Mutating a minibinder against FabZ

The target was 3-hydroxyacyl-[acyl-carrier-protein] dehydratase FabZ, from Bacillota.

Target sequence: MKSLHINEIKEILPHRHPFLLLDRIEDYEPGQYAIGYKCVTYREDFFAGHFPQEPVMPGVLIIEALAQTGAVAILSQPENKGKIAFFGGIEKCRFRGKVVPGDMLRLETKIIKQKGPVGIGEATASVDGKVVASGQLTFMIG

Starting binder: GEEIEINARFSIDDGGDVKKMRELQKEQGVFLSFPSEKEVKEIYALAVKAVRKMSLEDAREVLSMLFSPEETERVMAEVFQ

The predicted pose of the binder on its target:
Amino acid sequence: MKSLHINEIKEILPHRHPFLLLDRIEDYEPGQYAIGYKCVTYREDFFAGHFPQEPVMPGVLIIEALAQTGAVAILSQPENKGKIAFFGGIEKCRFRGKVVPGDMLRLETKIIKQKGPVGIGEATASVDGKVVASGQLTFMIG
Amino acid sequence: GEEIEINARFSIDDGGDVKKMRELQKEQGVFLSFPSEKEVKEIYALAVKAVRKMSLEDAREVLSMLFSPEETERVMAEVFQ
């Protein structure tokens, strides 16, 4: 298992606070997959507006966290160090449950295809073993 | 919502799927970050540069991973015409 703490993630990803959503990587294999976590806390700025009466993590941020997890798998490859992974699209993206303050969001992105500068990842987010979001993400490396 | 399926890919002609996704964001309370027009142009330029050096078969495969079938054939025609 290859785990990464936040400073090691910052060596792979160009994202920074407040847009870097990952707290740690539990395991990854360059070009194959990454498994990460985000601690979802009430103090996060997006809960002020989403929603004041019922705090729920926006689905777009769950997808962004999955994309950042996939970017760890892609950008940890030696040939891709220093490059940017652009988010190229989503397919079959489904939201199956709410993510709320106090949740530990588990993020798994498996790279299922890479050809030239383009990659496709199969992504799953879960809380307490229950899937809350899934989909296929497309990456453009440059 | 129970289960909402969302599909979005780049549109070479600026924002087809992006516009649709923004409408879904408004209707369903889901905000999705999509590439800016500048980023779409950058992705397109990178894709074109990469496929010029490939066989027709490889180029079509790469482009189809990024774009719809219609847009893939349009780019193929522009690059390999």
């Amino acid at each position: 298992m290859k785990s990464l703490h936040i400073n090691e993630i910052k060596e792979i990803l160009p994202h920074r606070h407040p847009f870097l959503l990952l707290d740690r990587i539990e395991d990854y294999e360059p070009g194959q997959y990454a498994i990460g976590y985000k601690c979802v806390t009430y103090r996060e700025d997006f809960f002020a507006g989403h929603f004041p009466q019922e705090p729920v993590m926006p689905g777009v941020l769950i997808i962004e966290a999955l994309a950042q997890t996939g970017a760890v798998a892609i950008l940890s490859q030696p040939e891709n160090k220093g490059k940017i992974a652009f988010f190229g699209g989503i397919e079959k993206c489904r939201f199956r449950g709410k993510v709320v303050p106090g949740d530990m969001l588990r993020l798994e992105t498996k790279i299922i295809k890479q050809k030239g500068p383009v990659g496709i990842g199969e992504a799953t987010a879960s809380v307490d073993g229950k899937v809350v979001a899934s989909g296929q993400l497309t990456f453009m490396i440059g | 919502g129970e289960e909402i399926e969302i599909n979005a890919r780049f549109s070479i002609d600026d924002g087809g799927d992006v516009k649709k996704m923004r409408e879904l964001q408004k209707e369903q309370g889901v905000f999705l970050s999509f590439p800016s027009e500048k980023e779409v142009k950058e992705i397109y330029a990178l894709a074109v540069k990469a496929v010029r050096k490939m066989s027709l078969e490889d180029a079509r495969e790469v482009l189809s991973m990024l774009f719809s079938p219609e847009e893939t054939e349009r780019v193929m025609a522009e690059v390999f015409q």

All the structures and effects on binding described here were computed rather than measured, and they may be mistaken.

1. The first mutant changed I to L at position 4 and F to L at position 31, both in binder loops, and predicted binding stayed about the same. Both positions remained hydrophobic. The model could not place the binder reliably with or without the mutations, so there were no contacts to compare, and the starting design remained the current lead.

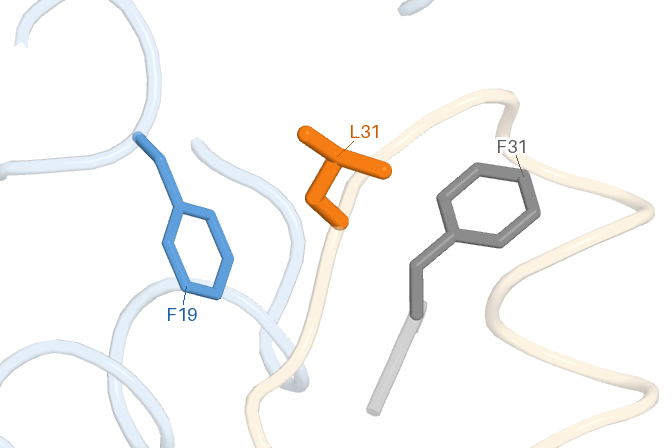
F to L at position 31 near target F19, with the old binder laid onto the new pose, the old side chain gray, the new one orange and the target residue blue. Each close-up shows one of several predicted models, with close polar atoms joined by dashes; the discussion ignores those that don't recur across predictions.

2. Changing F to W at loop position 34 left the binder about as likely to bind, by the model. The phenylalanine had no dependable placement, whereas the tryptophan lay against target F87 and G89. A broad indole suits a surface where a glycine leaves room beside an aromatic ring, but that contact was not enough, and the mutant was set aside.

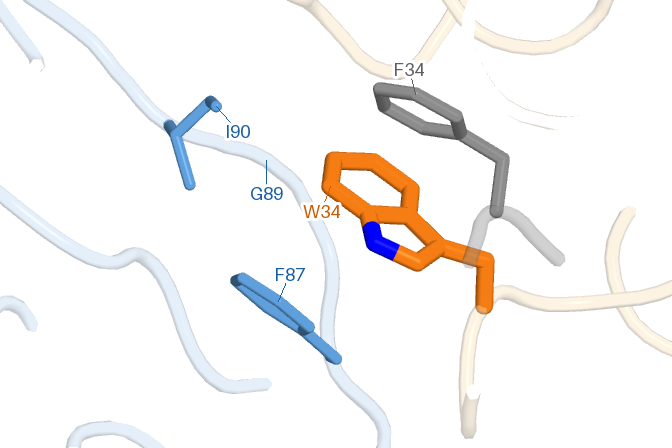
F to W at position 34, with target F87, G89 and I90.

3. Mutating E to V at loop position 3 and E to D at position 61, in the third helix, made little difference to predicted binding. One acidic side chain was removed and another shortened. The binder's placement stayed uncertain, and neither mutation was kept.

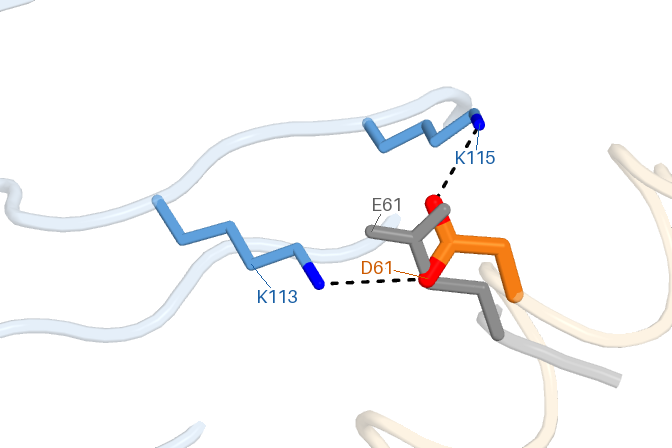
E to D at position 61, with target K113 and K115.

4. With P to M at loop position 35, expected binding was essentially unchanged. Methionine frees the backbone from proline's ring and offers a longer hydrophobic side chain, but neither residue could be assigned a partner on the target. The starting design stayed the current lead.

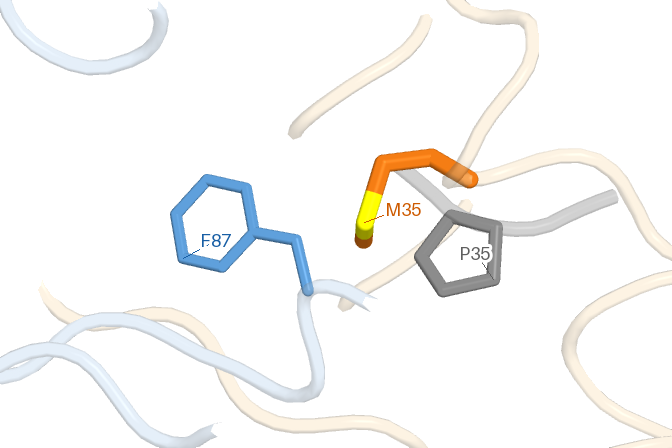
P to M at position 35, with target F87.

5. The combination of E to D at loop position 3 and E to R at position 61, in the third helix, was predicted to diminish binding. The charge reversal was chemically the larger change, but without a trustworthy pose on either side, contacts could not explain the loss. Both mutations were dropped.

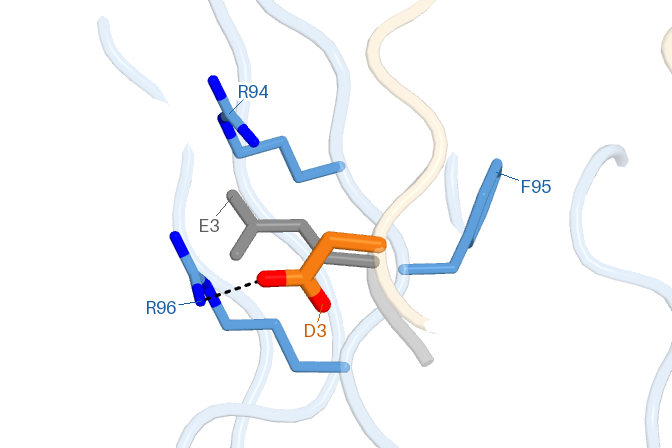
E to D at position 3, with target R94, F95 and R96.

6. This mutant carried E to V at loop position 2 and E to D at position 5, in the first strand, and the model found it about as likely to bind as the current lead. Trimming these acidic side chains near the amino terminus still gave no well-defined complex, and the mutations were not retained.

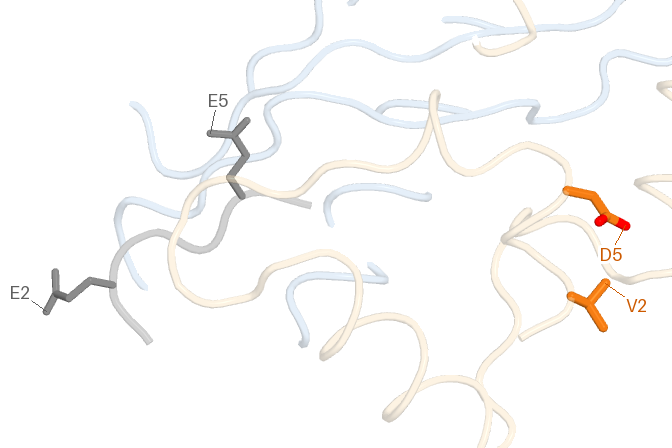
E to D at position 5 and E to V at position 2, with the old binder laid onto the new pose and no target residue near enough to draw.

7. Two loop mutations, V to A at position 30 and F to W at position 34, were together predicted to boost binding. Where the starting design had no settled pose, A30 now rested against target P58 and L61, and W34 covered target F87, G89 and I90. Since the tryptophan alone had been neutral in mutant 2, the alanine made the difference in this background, although it was never tried by itself. Its methyl group may have let the loop approach more closely than a branched valine could. This mutant became the current lead.

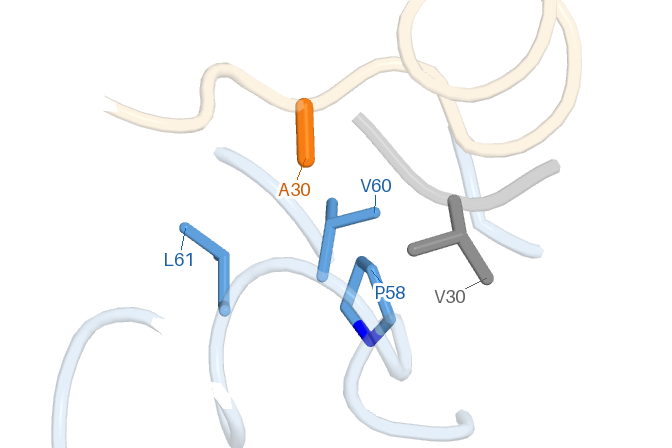
V to A at position 30, with target P58, V60 and L61 and the old binder laid onto the new pose.

8. Changing E to T at position 27, in the first helix, made the design less likely to bind, by the model. The glutamate had no consistent partner, and the threonine only grazed target H50. The losses lay elsewhere: binder I6 gave up its backbone hydrogen bond with target K92, and binder Q28 its hydrogen bond to the backbone of target V60. Threonine is beta-branched and a poor helix former, so it may have shifted its neighbour and the binder's seating. E27 was kept.

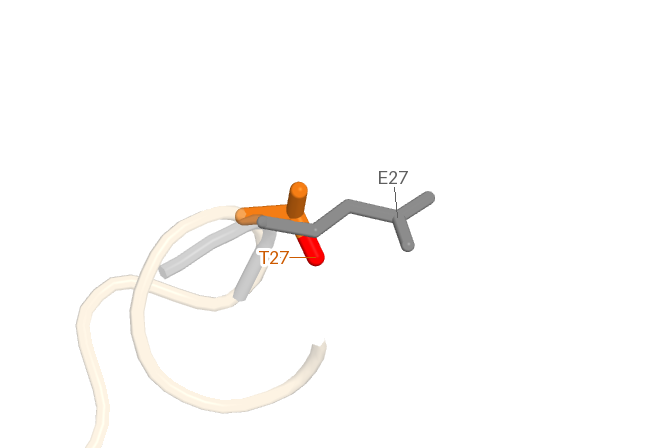
E to T at position 27, with no target residue near enough to draw.

9. Mutating F to Y at position 10, in the first strand, and E to A at position 61, in the third helix, diminished predicted binding. In the current lead, F10 lay against target G88 and hydrogen-bonded with it backbone to backbone, while E61 formed salt bridges with target K113 and K115. The mutant could no longer be placed with confidence and was discarded. An awkwardly placed hydroxyl, the lost charge pairing or both could have been responsible.

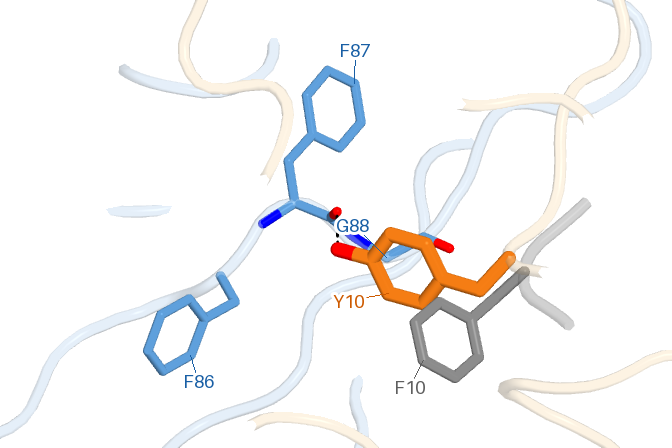
F to Y at position 10, with target F86, F87 and G88.

10. P to M at loop position 35, this time made beside W34, was predicted to diminish binding. The proline had leaned on target F87, and with methionine the pose became uncertain. Proline's rigidity probably helped hold the tryptophan against the target. The same mutation had been neutral in mutant 4, perhaps because there was then no defined interface to disturb. P35 stayed.

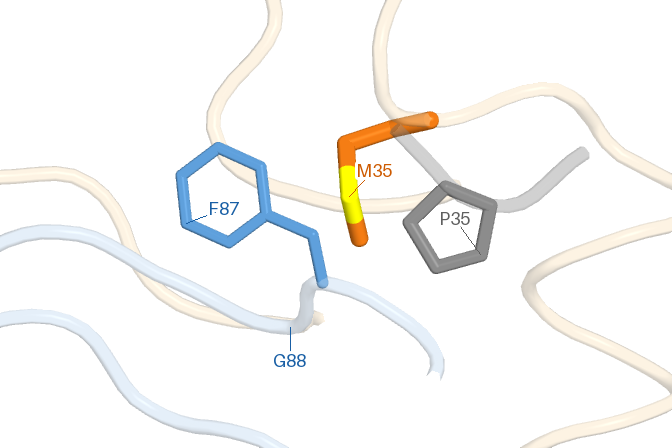
P to M at position 35, with target F87 and G88.

11. With W to Y at loop position 34, the model judged the binder less likely to bind. Tryptophan had spanned target F87, G89 and I90, while tyrosine, like the original phenylalanine, gave no reliable pose. This patch seemed to need the larger surface of the fused rings, and W34 was retained.

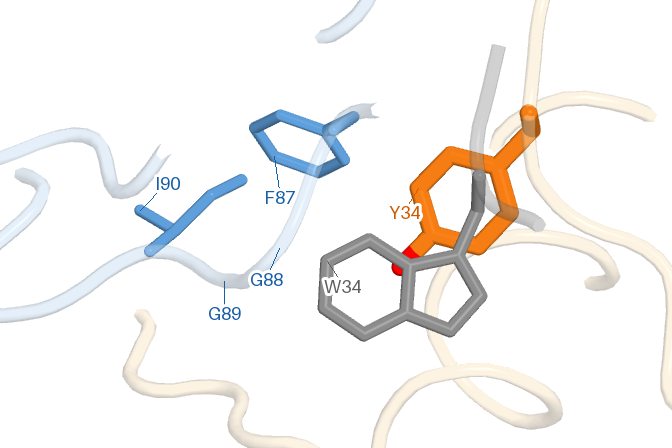
W to Y at position 34, with target F87, G88, G89 and I90.

12. The loop mutations I to R at position 4 and F to E at position 31 boosted predicted binding. R4 kept the backbone hydrogen bond that isoleucine had made with target F95. Binder F31 had pressed against target F19, whereas E31 only brushed target F19 and L61. These contacts did not explain the gain. Charged residues may have suited partly exposed positions better than hydrophobic ones, but neither mutation was tested alone. Both were carried forward in what became the current lead.

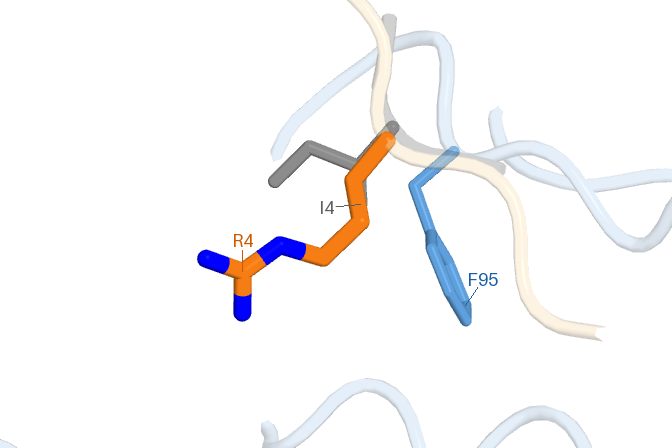
I to R at position 4, with target F95.

13. Pairing Q to D at position 28, in the first helix, with E to L at position 61, in the third, gave a mutant less likely to bind, by the model. D28 preserved glutamine's contacts with target P58 and V60 and its hydrogen bonds to the backbone of target G59 and V60. L61 still touched target K115, as binder M65 now did, but the salt bridges to target K113 and K115 were gone. Losing the acid beside these lysines was the more visible cost, though the aspartate could also have contributed. Neither mutation was kept.

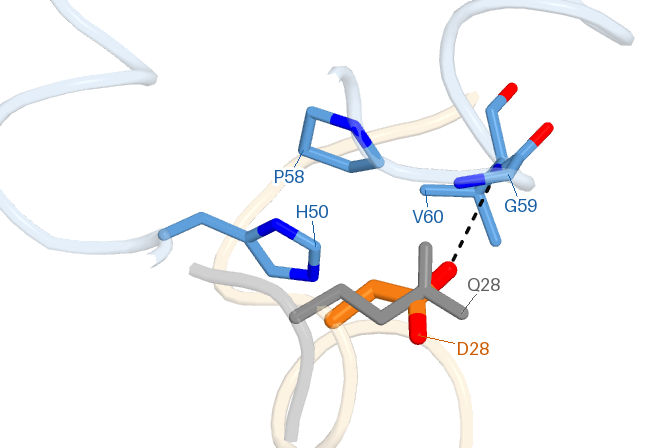
Q to D at position 28, with target H50, P58, G59 and V60.

14. S to P at loop position 33 was predicted to diminish binding. Serine had hydrogen-bonded to target E64 through both its backbone and its side chain. Proline has neither an amide hydrogen nor a hydroxyl to donate, and it merely sat against the glutamate. Binder L32 also lost its hold on target I63, E64 and F87. New contacts from binder L46 to target F86 and binder M65 to target K115 apparently did not compensate, so S33 stayed.

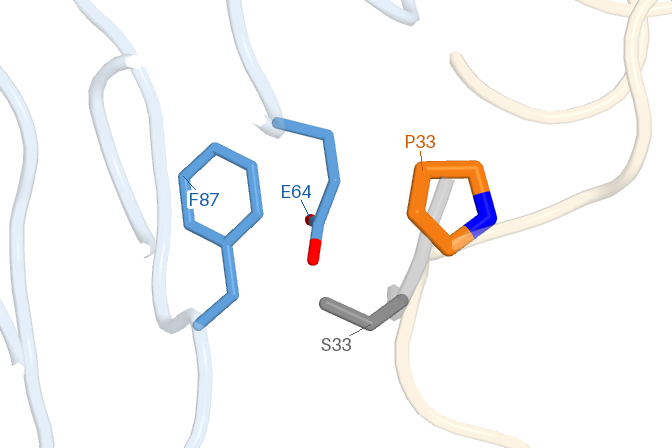
S to P at position 33, with target E64 and F87.

15. Changing R to F at loop position 4 and Q to T at position 28, in the first helix, left the design less likely to bind, by the model. F4 kept the backbone hydrogen bond with target F95 and added packing against it, and binder A8 reached target I90. However, T28 touched only target P58, losing the contact with target V60 and the hydrogen bonds to the backbone of G59 and V60. Binder A30 also came away from target P58, and binder L32 from target I63 and F87. Threonine was plausibly unable to reach the backbone that glutamine and aspartate had both engaged, although its effect was not isolated. The current lead was unchanged.

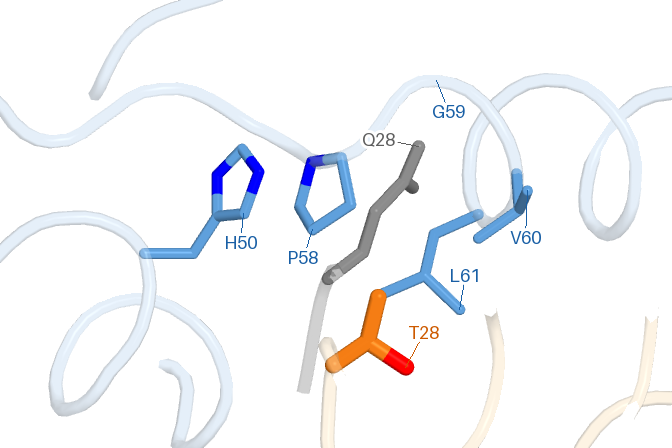
Q to T at position 28, with target H50, P58, G59, V60 and L61.

16. A to M at position 47, in the second helix, together with D to W at position 58, in the third, diminished predicted binding. Alanine had scarcely reached target M140, while methionine contacted target P117, V118 and M140. W58 stayed against target K115, joined by binder M65, but it could not replace aspartate's salt bridge to that lysine. Binder E61 also lost its salt bridge to target K113. The added hydrophobic contact seemed not to repay the lost charge pairing, and both mutations were dropped.

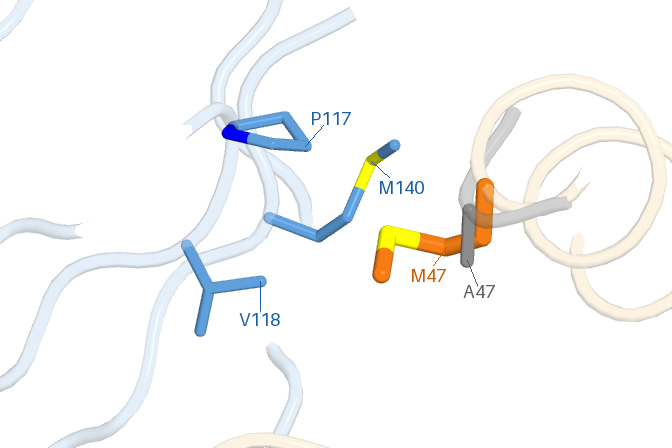
A to M at position 47, with target P117, V118 and M140.

17. F to L at position 10, in the first strand, was predicted to boost binding greatly. Phenylalanine had contacted target F87 and G88, while leucine touched only G88. Binder A8 now settled onto target I90, and binder M65 onto target K115. Each of those contacts had also appeared in mutants that fared worse, so neither explained the size of the gain alone. The smaller, more adaptable leucine may have let the strand seat better while leaving the other anchors intact. The mutation was kept.

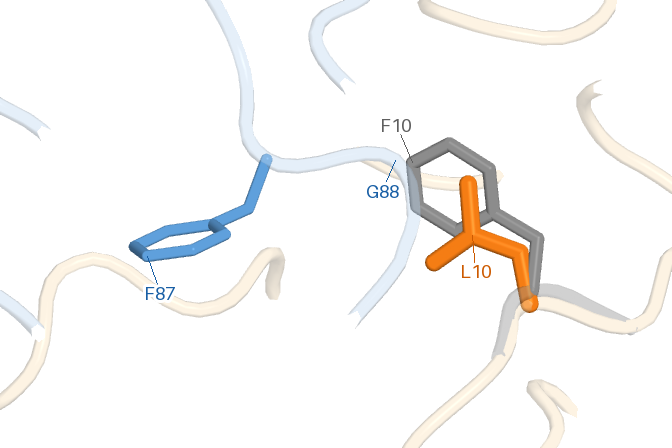
F to L at position 10, with target F87 and G88.

Mutant 17 was the best design overall. By the model it was far more likely to bind than the starting design, and its interface was predicted with confidence. It carried I to R at position 4, F to L at position 10, V to A at position 30, F to E at position 31 and F to W at position 34.

Final binder: GEEREINARLSIDDGGDVKKMRELQKEQGAELSWPSEKEVKEIYALAVKAVRKMSLEDAREVLSMLFSPEETERVMAEVFQ

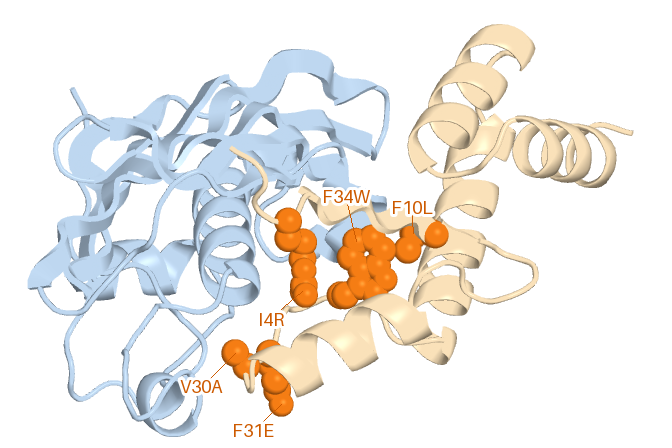
The whole final complex, with the target pale blue, the binder pale orange and the side chains that differ from the start as orange spheres.

Against this target, the predictions favoured hydrophobic side chains of carefully matched size along the target strand from F87 to I90: a broad tryptophan at binder position 34, a rigid proline at 35, and leucine in preference to an aromatic ring at 10. With that tryptophan present, they preferred a small alanine at 30 against target P58 and L61. Binder I6 and A8 paired their backbones with target C93 and I90. Further hydrophobic contact came from binder L24 and L32 around target V60, and from binder I43, M65 and L66 across target F86, V118, I120 and M140, though none of these binder residues was varied.

Among polar residues, the predictions favoured glutamine at binder position 28 to reach the backbone of target G59 and V60, serine at 33 to donate hydrogen bonds to target E64, and acids at 58 and 61 facing the target's K113 and K115 patch. Charged residues also did well at 4 and 31, although the evidence for these positions, as for 28, 58 and 61, came from paired mutations. The model's results argued against a smaller ring at 34, proline at 33, a flexible replacement for proline at 35, threonine at 27 or 28, and trading the lysine salt bridges for hydrophobic bulk.